Designing a nanobody against a bacterial CPXCG motif-containing cysteine-rich protein

Target sequence: MSDDLQFESFEDAQFEKHFKCPYCHEKISMVLDISEPGRQYYVEDCEVCCKPIQISYSSDQGKLVDFFAQTI

Starting nanobody, numbered sequentially along its chain: QVQLQESGGGLVQAGGSLRLSCAASGQTSSIHAMGWFRQAPGKEREFVALIYLSSGYTYYADSVQGRFTISRDNAETTVYLQMNSLKPEDTAVYYCAATDDSDWYSEADLDYWGQGTQVTVSS

Computed backbone of the complex, before any changes:
């Protein structure tokens, strides 16, 4: 029986970040792409109150750094 | 515990400048980020600026982008807010805030707050 497992690279490239919505303060989550180095900057709506959240973060060697979620 | 003390507030004419300082004391080596918030009479407190102390990355509210600059002293746990091109709508009590939580989230999650310093911009 082989001990080898198939590698699934997509799971290594994603990070589920939990945080409080800056509008409604409900705990929510978003899946972030951490496979690309450098700063990421985009807008996602809160899953609870639907208001737009500015998302900013960097990825350093596969680690999420300097995450910030703010109102627009 | 961490204690924050703001200074530098005052009265200034529109178009003028002020520089706010926030000195942290106590267990300051655990602080990951520091920032500024403000609250005008009858309004909710709002985010102004934030700096991550290790990386030096900064974030600004849209309403102050290009006019305000947050910075830090490399040797001390002190942050500054340089406020240029001030407008009457910038009138507020300005609060320094900080977090020692390594899983820092959003402006709603900051742990430590100063008592505030008044900034008044007259026309």
């Amino acid at each position: 029986m082989s001990d080898d497992l198939q590698f699934e690279s997509f799971e290594d490239a994603q990070f589920e970040k939990h945080f409080k919505c800056p509008y409604c303060h409900e705990k929510i989550s978003m899946v972030l792409d951490i496979s690309e180095p450098g700063r990421q900057y985009y807008v996602e709506d809160c899953e609870v109150c639907c208001k737009p959240i500015q998302i900013s973060y960097s990825s350093d060697q596969g680690k999420l750094v300097d995450f910030f979620a703010q109102t627009i | 515990q961490v204690q924050l003390q703001e200074s530098g507030g005052g009265l200034v004419q529109a178009g003028g400048s002020l520089r706010l300082s926030c000195a942290a004391s106590g267990q300051t080596s655990s602080i990951h980020a520091m920032g500024w918030f403000r609250q005008a009479p009858g309004k909710e407190r709002e985010f102004v600026a934030l700096i991550y102390l290790s990386s030096g990355y900064t974030y600004y509210a849209d309403s102050v982008q290009g006019r305000f600059t947050i910075s830090r002293d490399n040797a001390e746990t002190t942050v500054y807010l340089q406020m240029n091109s001030l407008k009457p709508e910038d009138t507020a009590v300005y609060y320094c805030a900080a977090t020692d939580d390594s899983d820092w989230y959003s402006e709603a999650d900051l742990d430590y707050w100063g008592q505030g310093t008044q900034v008044t911009v007259s026309s």

All structures and binding effects described here are computed predictions, and none has been measured.

1. In which direction does D109I, in the binder's CDR3, shift affinity? Downward, by prediction, relative to the reference (the best design so far, here the starting nanobody). A negative charge gives way to a branched hydrocarbon, but neither design can be placed reliably on the target, so contacts offer no explanation.

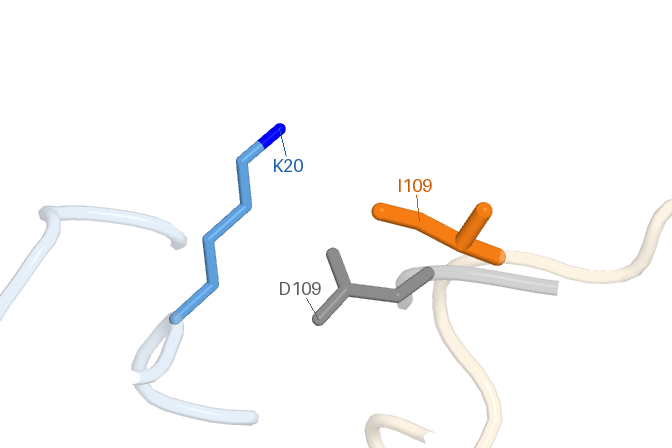
Close-up of D109I with target Lys20, showing the old side chain in gray, the new one in orange and the target in blue. Each close-up shows one of several predicted models, with close polar atoms joined by dashes; the text goes by what most predictions agree on, which may be fewer bonds.

2. Is E107A bad news for binding? No, it is predicted to be about neutral, and the reference stays. Trimming this CDR3 glutamate to a methyl group leaves the binding mode as uncertain as before.

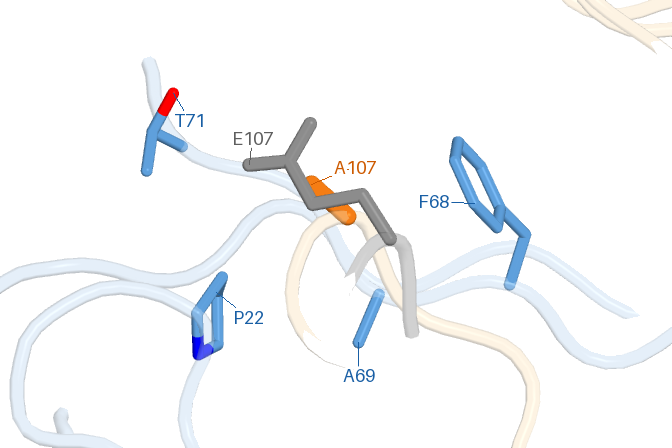
E107A with target Pro22, Phe68, Ala69 and Thr71.

3. If the S55Y variant were built, would it bind better than the reference? Probably not; it is expected to fall short. A small CDR2 hydroxyl side chain becomes a bulky aromatic one, but without a dependable complex the cause is unclear.

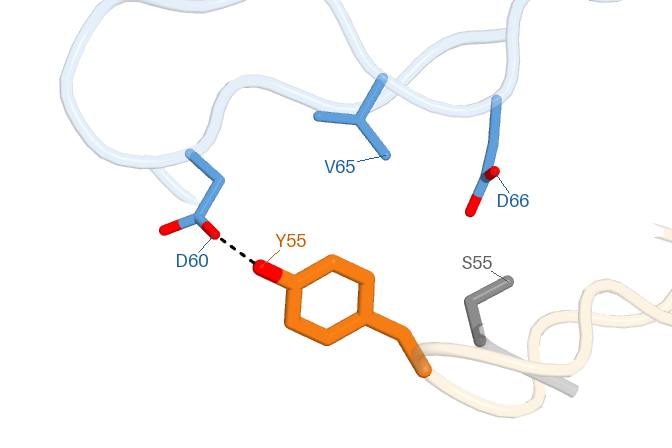
S55Y with target Asp60, Val65 and Asp66.

4. Which way does L50F move affinity? Predicted affinity drops. This CDR2 position stays hydrophobic while growing larger and flatter, and again there are no trustworthy contacts to interpret.

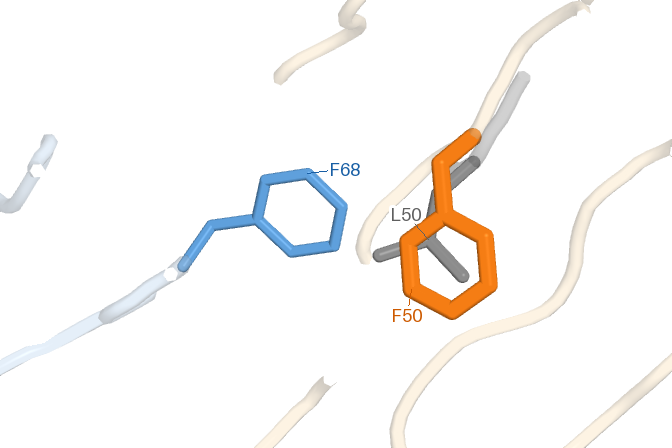
L50F with target Phe68.

5. Does S55V/T58I spell trouble for binding? Yes, modelled binding suffers. Two CDR2 hydroxyl side chains become hydrophobic, the complex remains unresolved, and their effects cannot be separated. The starting nanobody is still the reference.

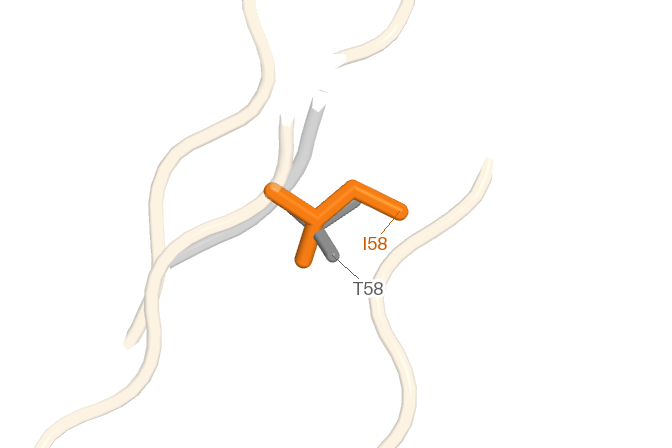
T58I, with the old binder laid onto the new pose and no target residue near enough to draw.

6. Would a nanobody carrying Y52R/E107D outdo the reference? Most likely, yes, by prediction, and it becomes the new reference. A credible complex now appears. In CDR2, Arg52 forms a salt bridge with target Asp66 and a hydrogen bond to the backbone of target Phe67. In CDR3, Asp107 pairs backbone to backbone with target Ala69, rests against Gln70 and Thr71, and hydrogen-bonds to both the backbone and side chain of Thr71. The substitutions may anchor two ends of one short target segment, though this step cannot divide the credit.

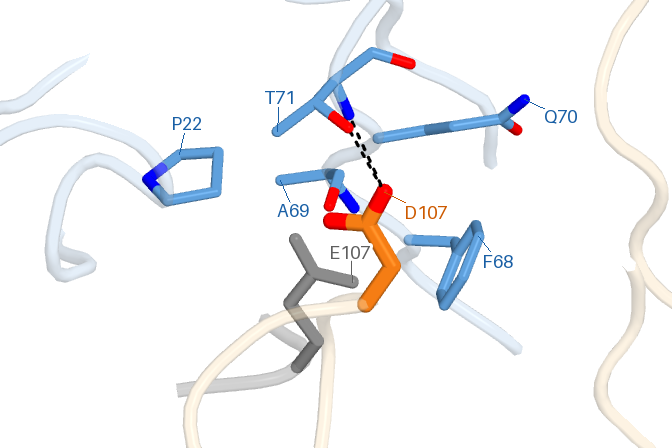
E107D with target Pro22, Phe68, Ala69, Gln70 and Thr71.

7. Where does A108Y take affinity? In neither direction; computed affinity is about unchanged, so the reference stays. In CDR3, Ala108 touches target Pro22, and the larger tyrosine reaches His25 as well. The ring seems to fit, but extra contact here brings no evident benefit.

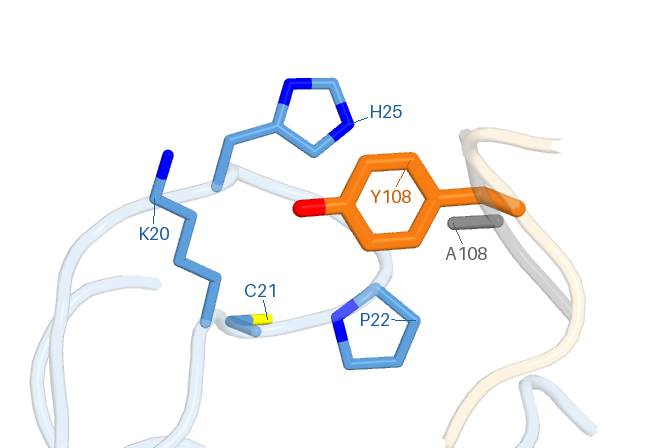
A108Y with target Lys20, Cys21, Pro22 and His25.

8. Is Y57R a setback for binding? No, predicted binding rises, and the substitution is carried forward. Tyr57 in CDR2 only lies against target Asp66, whereas arginine adds a second salt bridge to that carboxylate. It also contacts target Arg39, bringing two positive charges close together, but the attraction apparently outweighs the repulsion.

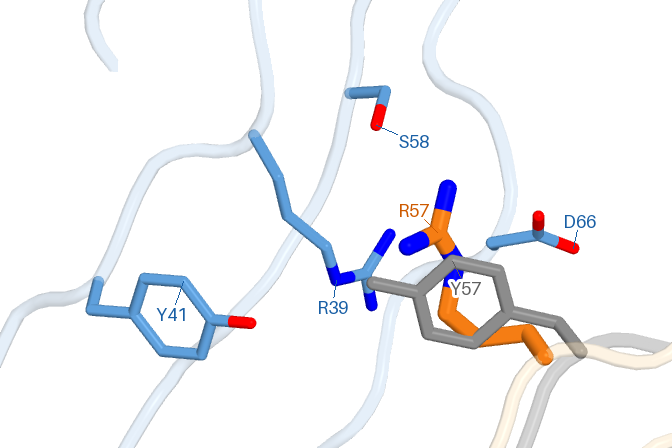
Y57R with target Arg39, Tyr41, Ser58 and Asp66.

9. Once made, would S55N/Y59P beat the reference? Probably not; it is predicted to fall far short. In the reference's CDR2, Ser55 hydrogen-bonds to target Asp66 and Tyr59 leans on target Phe68. The variant has no reliable placement. Proline removes an aromatic ring and constrains the backbone, while asparagine changes the hydrogen-bonding geometry, so either or both could be responsible.

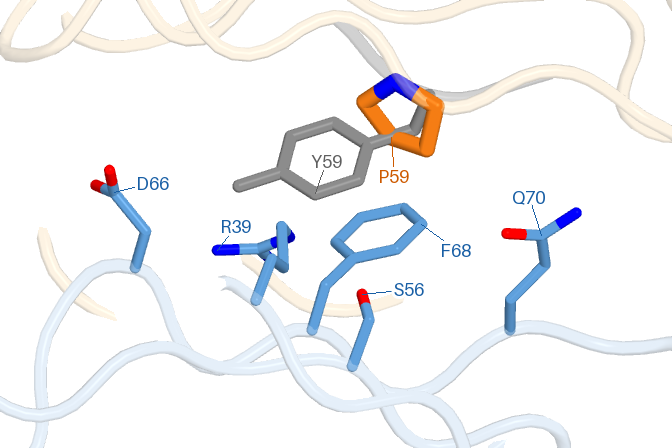
Y59P, with the variant laid onto the earlier design's pose beside target Arg39, Ser56, Asp66, Phe68 and Gln70.

10. How does D107E shift affinity? Sharply downward, in the model. Glutamate keeps the charge, still touches target Gln70 and Thr71, and reaches Pro22, but loses the hydrogen bond to the Thr71 backbone. Neighbouring CDR3 contacts rearrange too: binder Ala108 leaves Pro22, Tyr105 meets target Lys17, and Ser106 replaces Tyr105 in bonding to the target's Lys20 backbone. One extra methylene seems to spoil a close fit, so this isolated reversal supports the value of Asp107.

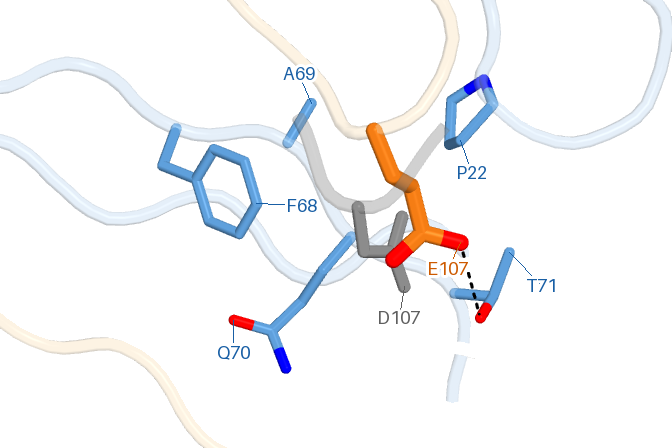
D107E with target Pro22, Phe68, Ala69, Gln70 and Thr71.

11. Does Y105D hurt binding? No, binding is expected to improve, and this variant becomes the reference. Tyr105 in CDR3 lies against target Phe19 and Phe67, bonds to the Lys20 backbone and pairs backbone to backbone with Ala69. Aspartate gives up the Lys20 bond, keeps the rest and gains a salt bridge with target Lys17, while binder Asp107 picks up contact with Phe68. The new charge pair plausibly offers more than the ring did.

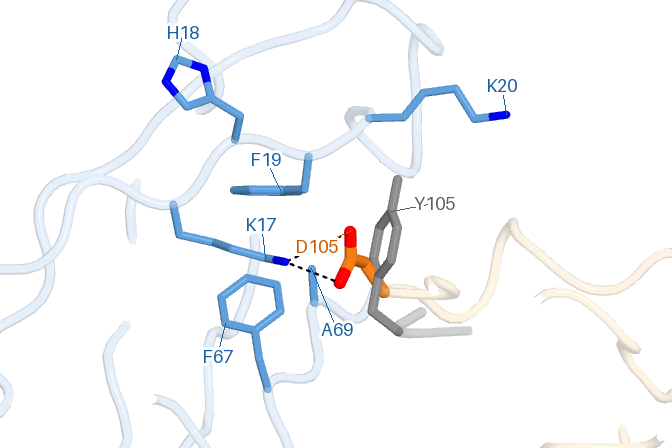
Y105D with target Lys17, His18, Phe19, Lys20, Phe67 and Ala69.

12. Would S106D, if built, bind more tightly than the reference? Probably not; its predicted binding is far weaker. Ser106 sits against target Ala69, and with aspartate the complex can no longer be modelled with confidence. A third consecutive acid, between binder Asp105 and Asp107, may strain CDR3 or bury a charge without a partner.

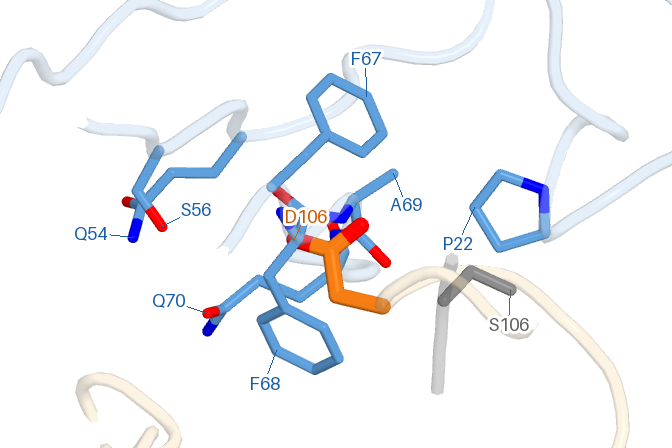
S106D, with the variant laid onto the earlier design's pose beside target Pro22, Gln54, Ser56, Phe67, Phe68, Ala69 and Gln70.

13. In which direction does R52Y/A108V push affinity? Steeply downward, by prediction. Tyr52 still touches target Asp66 and bonds to the Phe67 backbone, but cannot form a salt bridge, and Val108 has no lasting hold on Pro22. The binder shifts, also losing Arg57's salt bridge to Asp66, Ser106's contact with Ala69 and framework Phe47's contact with Gln70. Lost charge pairing is a plausible cause, though two positions change together.

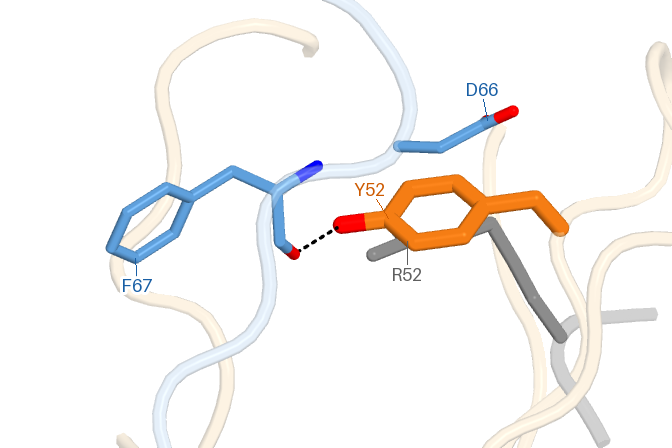
R52Y with target Asp66 and Phe67.

14. Is D107A bad news for binding? Yes, computed binding weakens. Alanine keeps the backbone pairing with target Ala69 and the contact with Phe68, but loses Gln70 and both hydrogen bonds to Thr71. New CDR3 contacts with target Lys17, Lys20 and His25 come as binder Asp105 leaves Phe19 and Ser106 leaves Ala69. Step 2 replaces glutamate in a design with no settled binding mode; here alanine removes a well-placed aspartate, which may explain the difference.

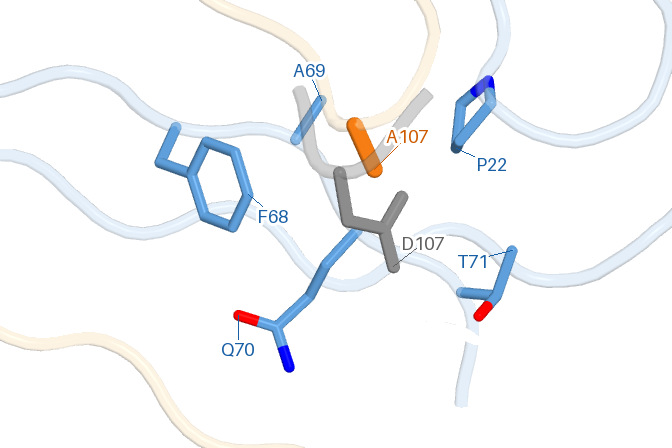
D107A with target Pro22, Phe68, Ala69, Gln70 and Thr71.

15. Could an S55T/A108V nanobody surpass the reference? Probably not; it is expected to bind less well. Thr55 keeps the hydrogen bond to target Asp66 and adds some packing, while Val108 still touches Pro22. Binder Asp109 gains a hydrogen bond to target His25, and Asp105 loses contact with Phe19. These small changes neither clearly explain the decline nor single out one substitution.

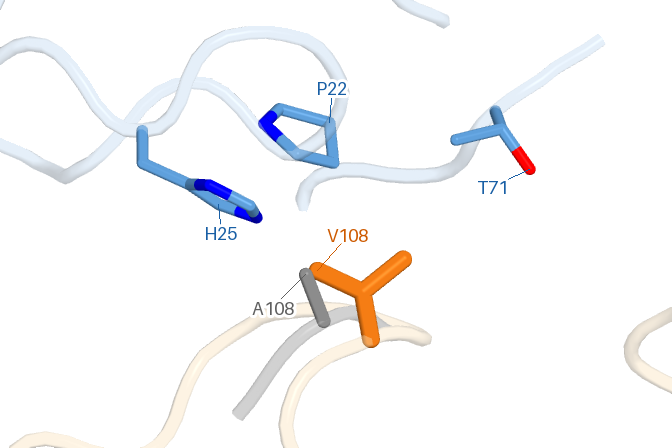
A108V with target Pro22, His25 and Thr71.

16. Which way does R52Y/D103Q send affinity? Predicted affinity falls a long way, and the binder's placement becomes uncertain. Asp103 in CDR3 has no persistent target contact in the reference, whereas Arg52 engages target Asp66 and Phe67. That makes losing arginine the likelier cause, although Gln103 could affect the loop indirectly.

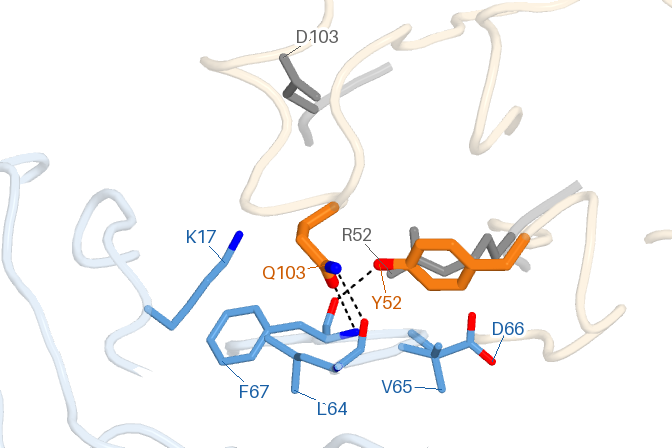
R52Y/D103Q with target Lys17, Leu64, Val65, Asp66 and Phe67.

17. Is R52Y on its own harmful to binding? Yes, predicted binding suffers greatly, and no dependable complex remains. This substitution alone is enough to give a loss like those in steps 13 and 16. Since tyrosine can reach the Phe67 backbone, as in step 13, arginine's charge pairing with target Asp66 is probably what matters most.

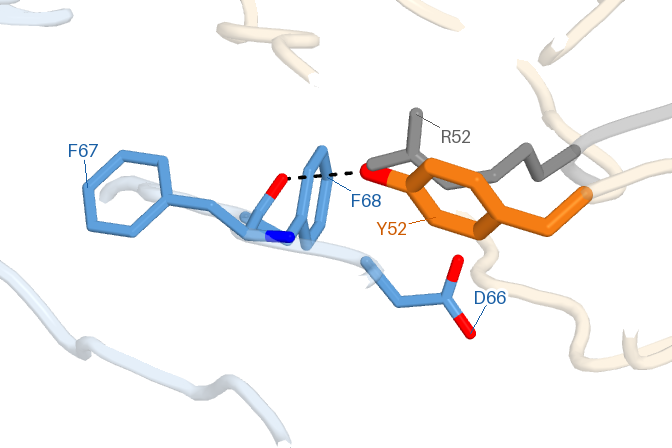
R52Y with target Asp66, Phe67 and Phe68.

The best design overall is the reference from step 11, carrying Y52R/Y57R/Y105D/E107D. It is predicted to bind far better than the starting nanobody, with moderate confidence in the modelled interface.

Final sequence: QVQLQESGGGLVQAGGSLRLSCAASGQTSSIHAMGWFRQAPGKEREFVALIRLSSGRTYYADSVQGRFTISRDNAETTVYLQMNSLKPEDTAVYYCAATDDSDWDSDADLDYWGQGTQVTVSS

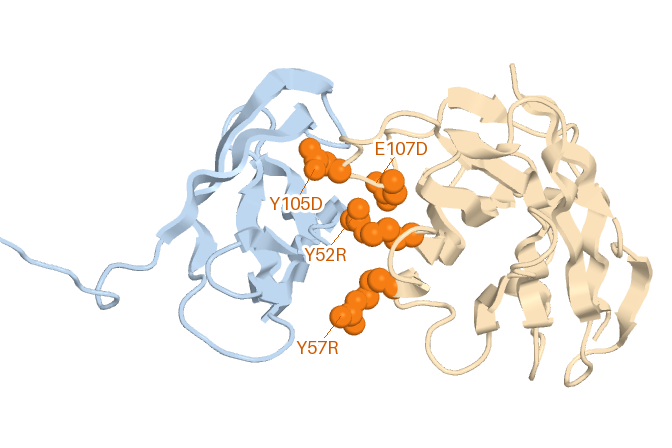
The whole final complex, with the target pale blue, the binder pale orange and side chains that differ from the start as orange spheres.

The predictions favor a binder that grips the target from Asp66 to Thr71. At Asp66 they favor positive charge, supplied by binder Arg52 and Arg57, with a hydrogen bond from Ser55. Target Phe68 is covered by binder Phe47, Leu50, Tyr59 and Trp104, which suggests keeping hydrophobic and aromatic side chains there. In CDR3, two short acids are favored: Asp105 pairs with target Lys17, Asp107 hydrogen-bonds to Thr71, and both meet the backbone of Ala69.

The predictions argue against tyrosine at binder position 52, lengthening or trimming Asp107, and an acid in place of Ser106. Ser55 is best kept, since every variant altering it does worse, though most carry a second substitution. At position 108, beside target Pro22, alanine suffices and tyrosine brings no predicted gain.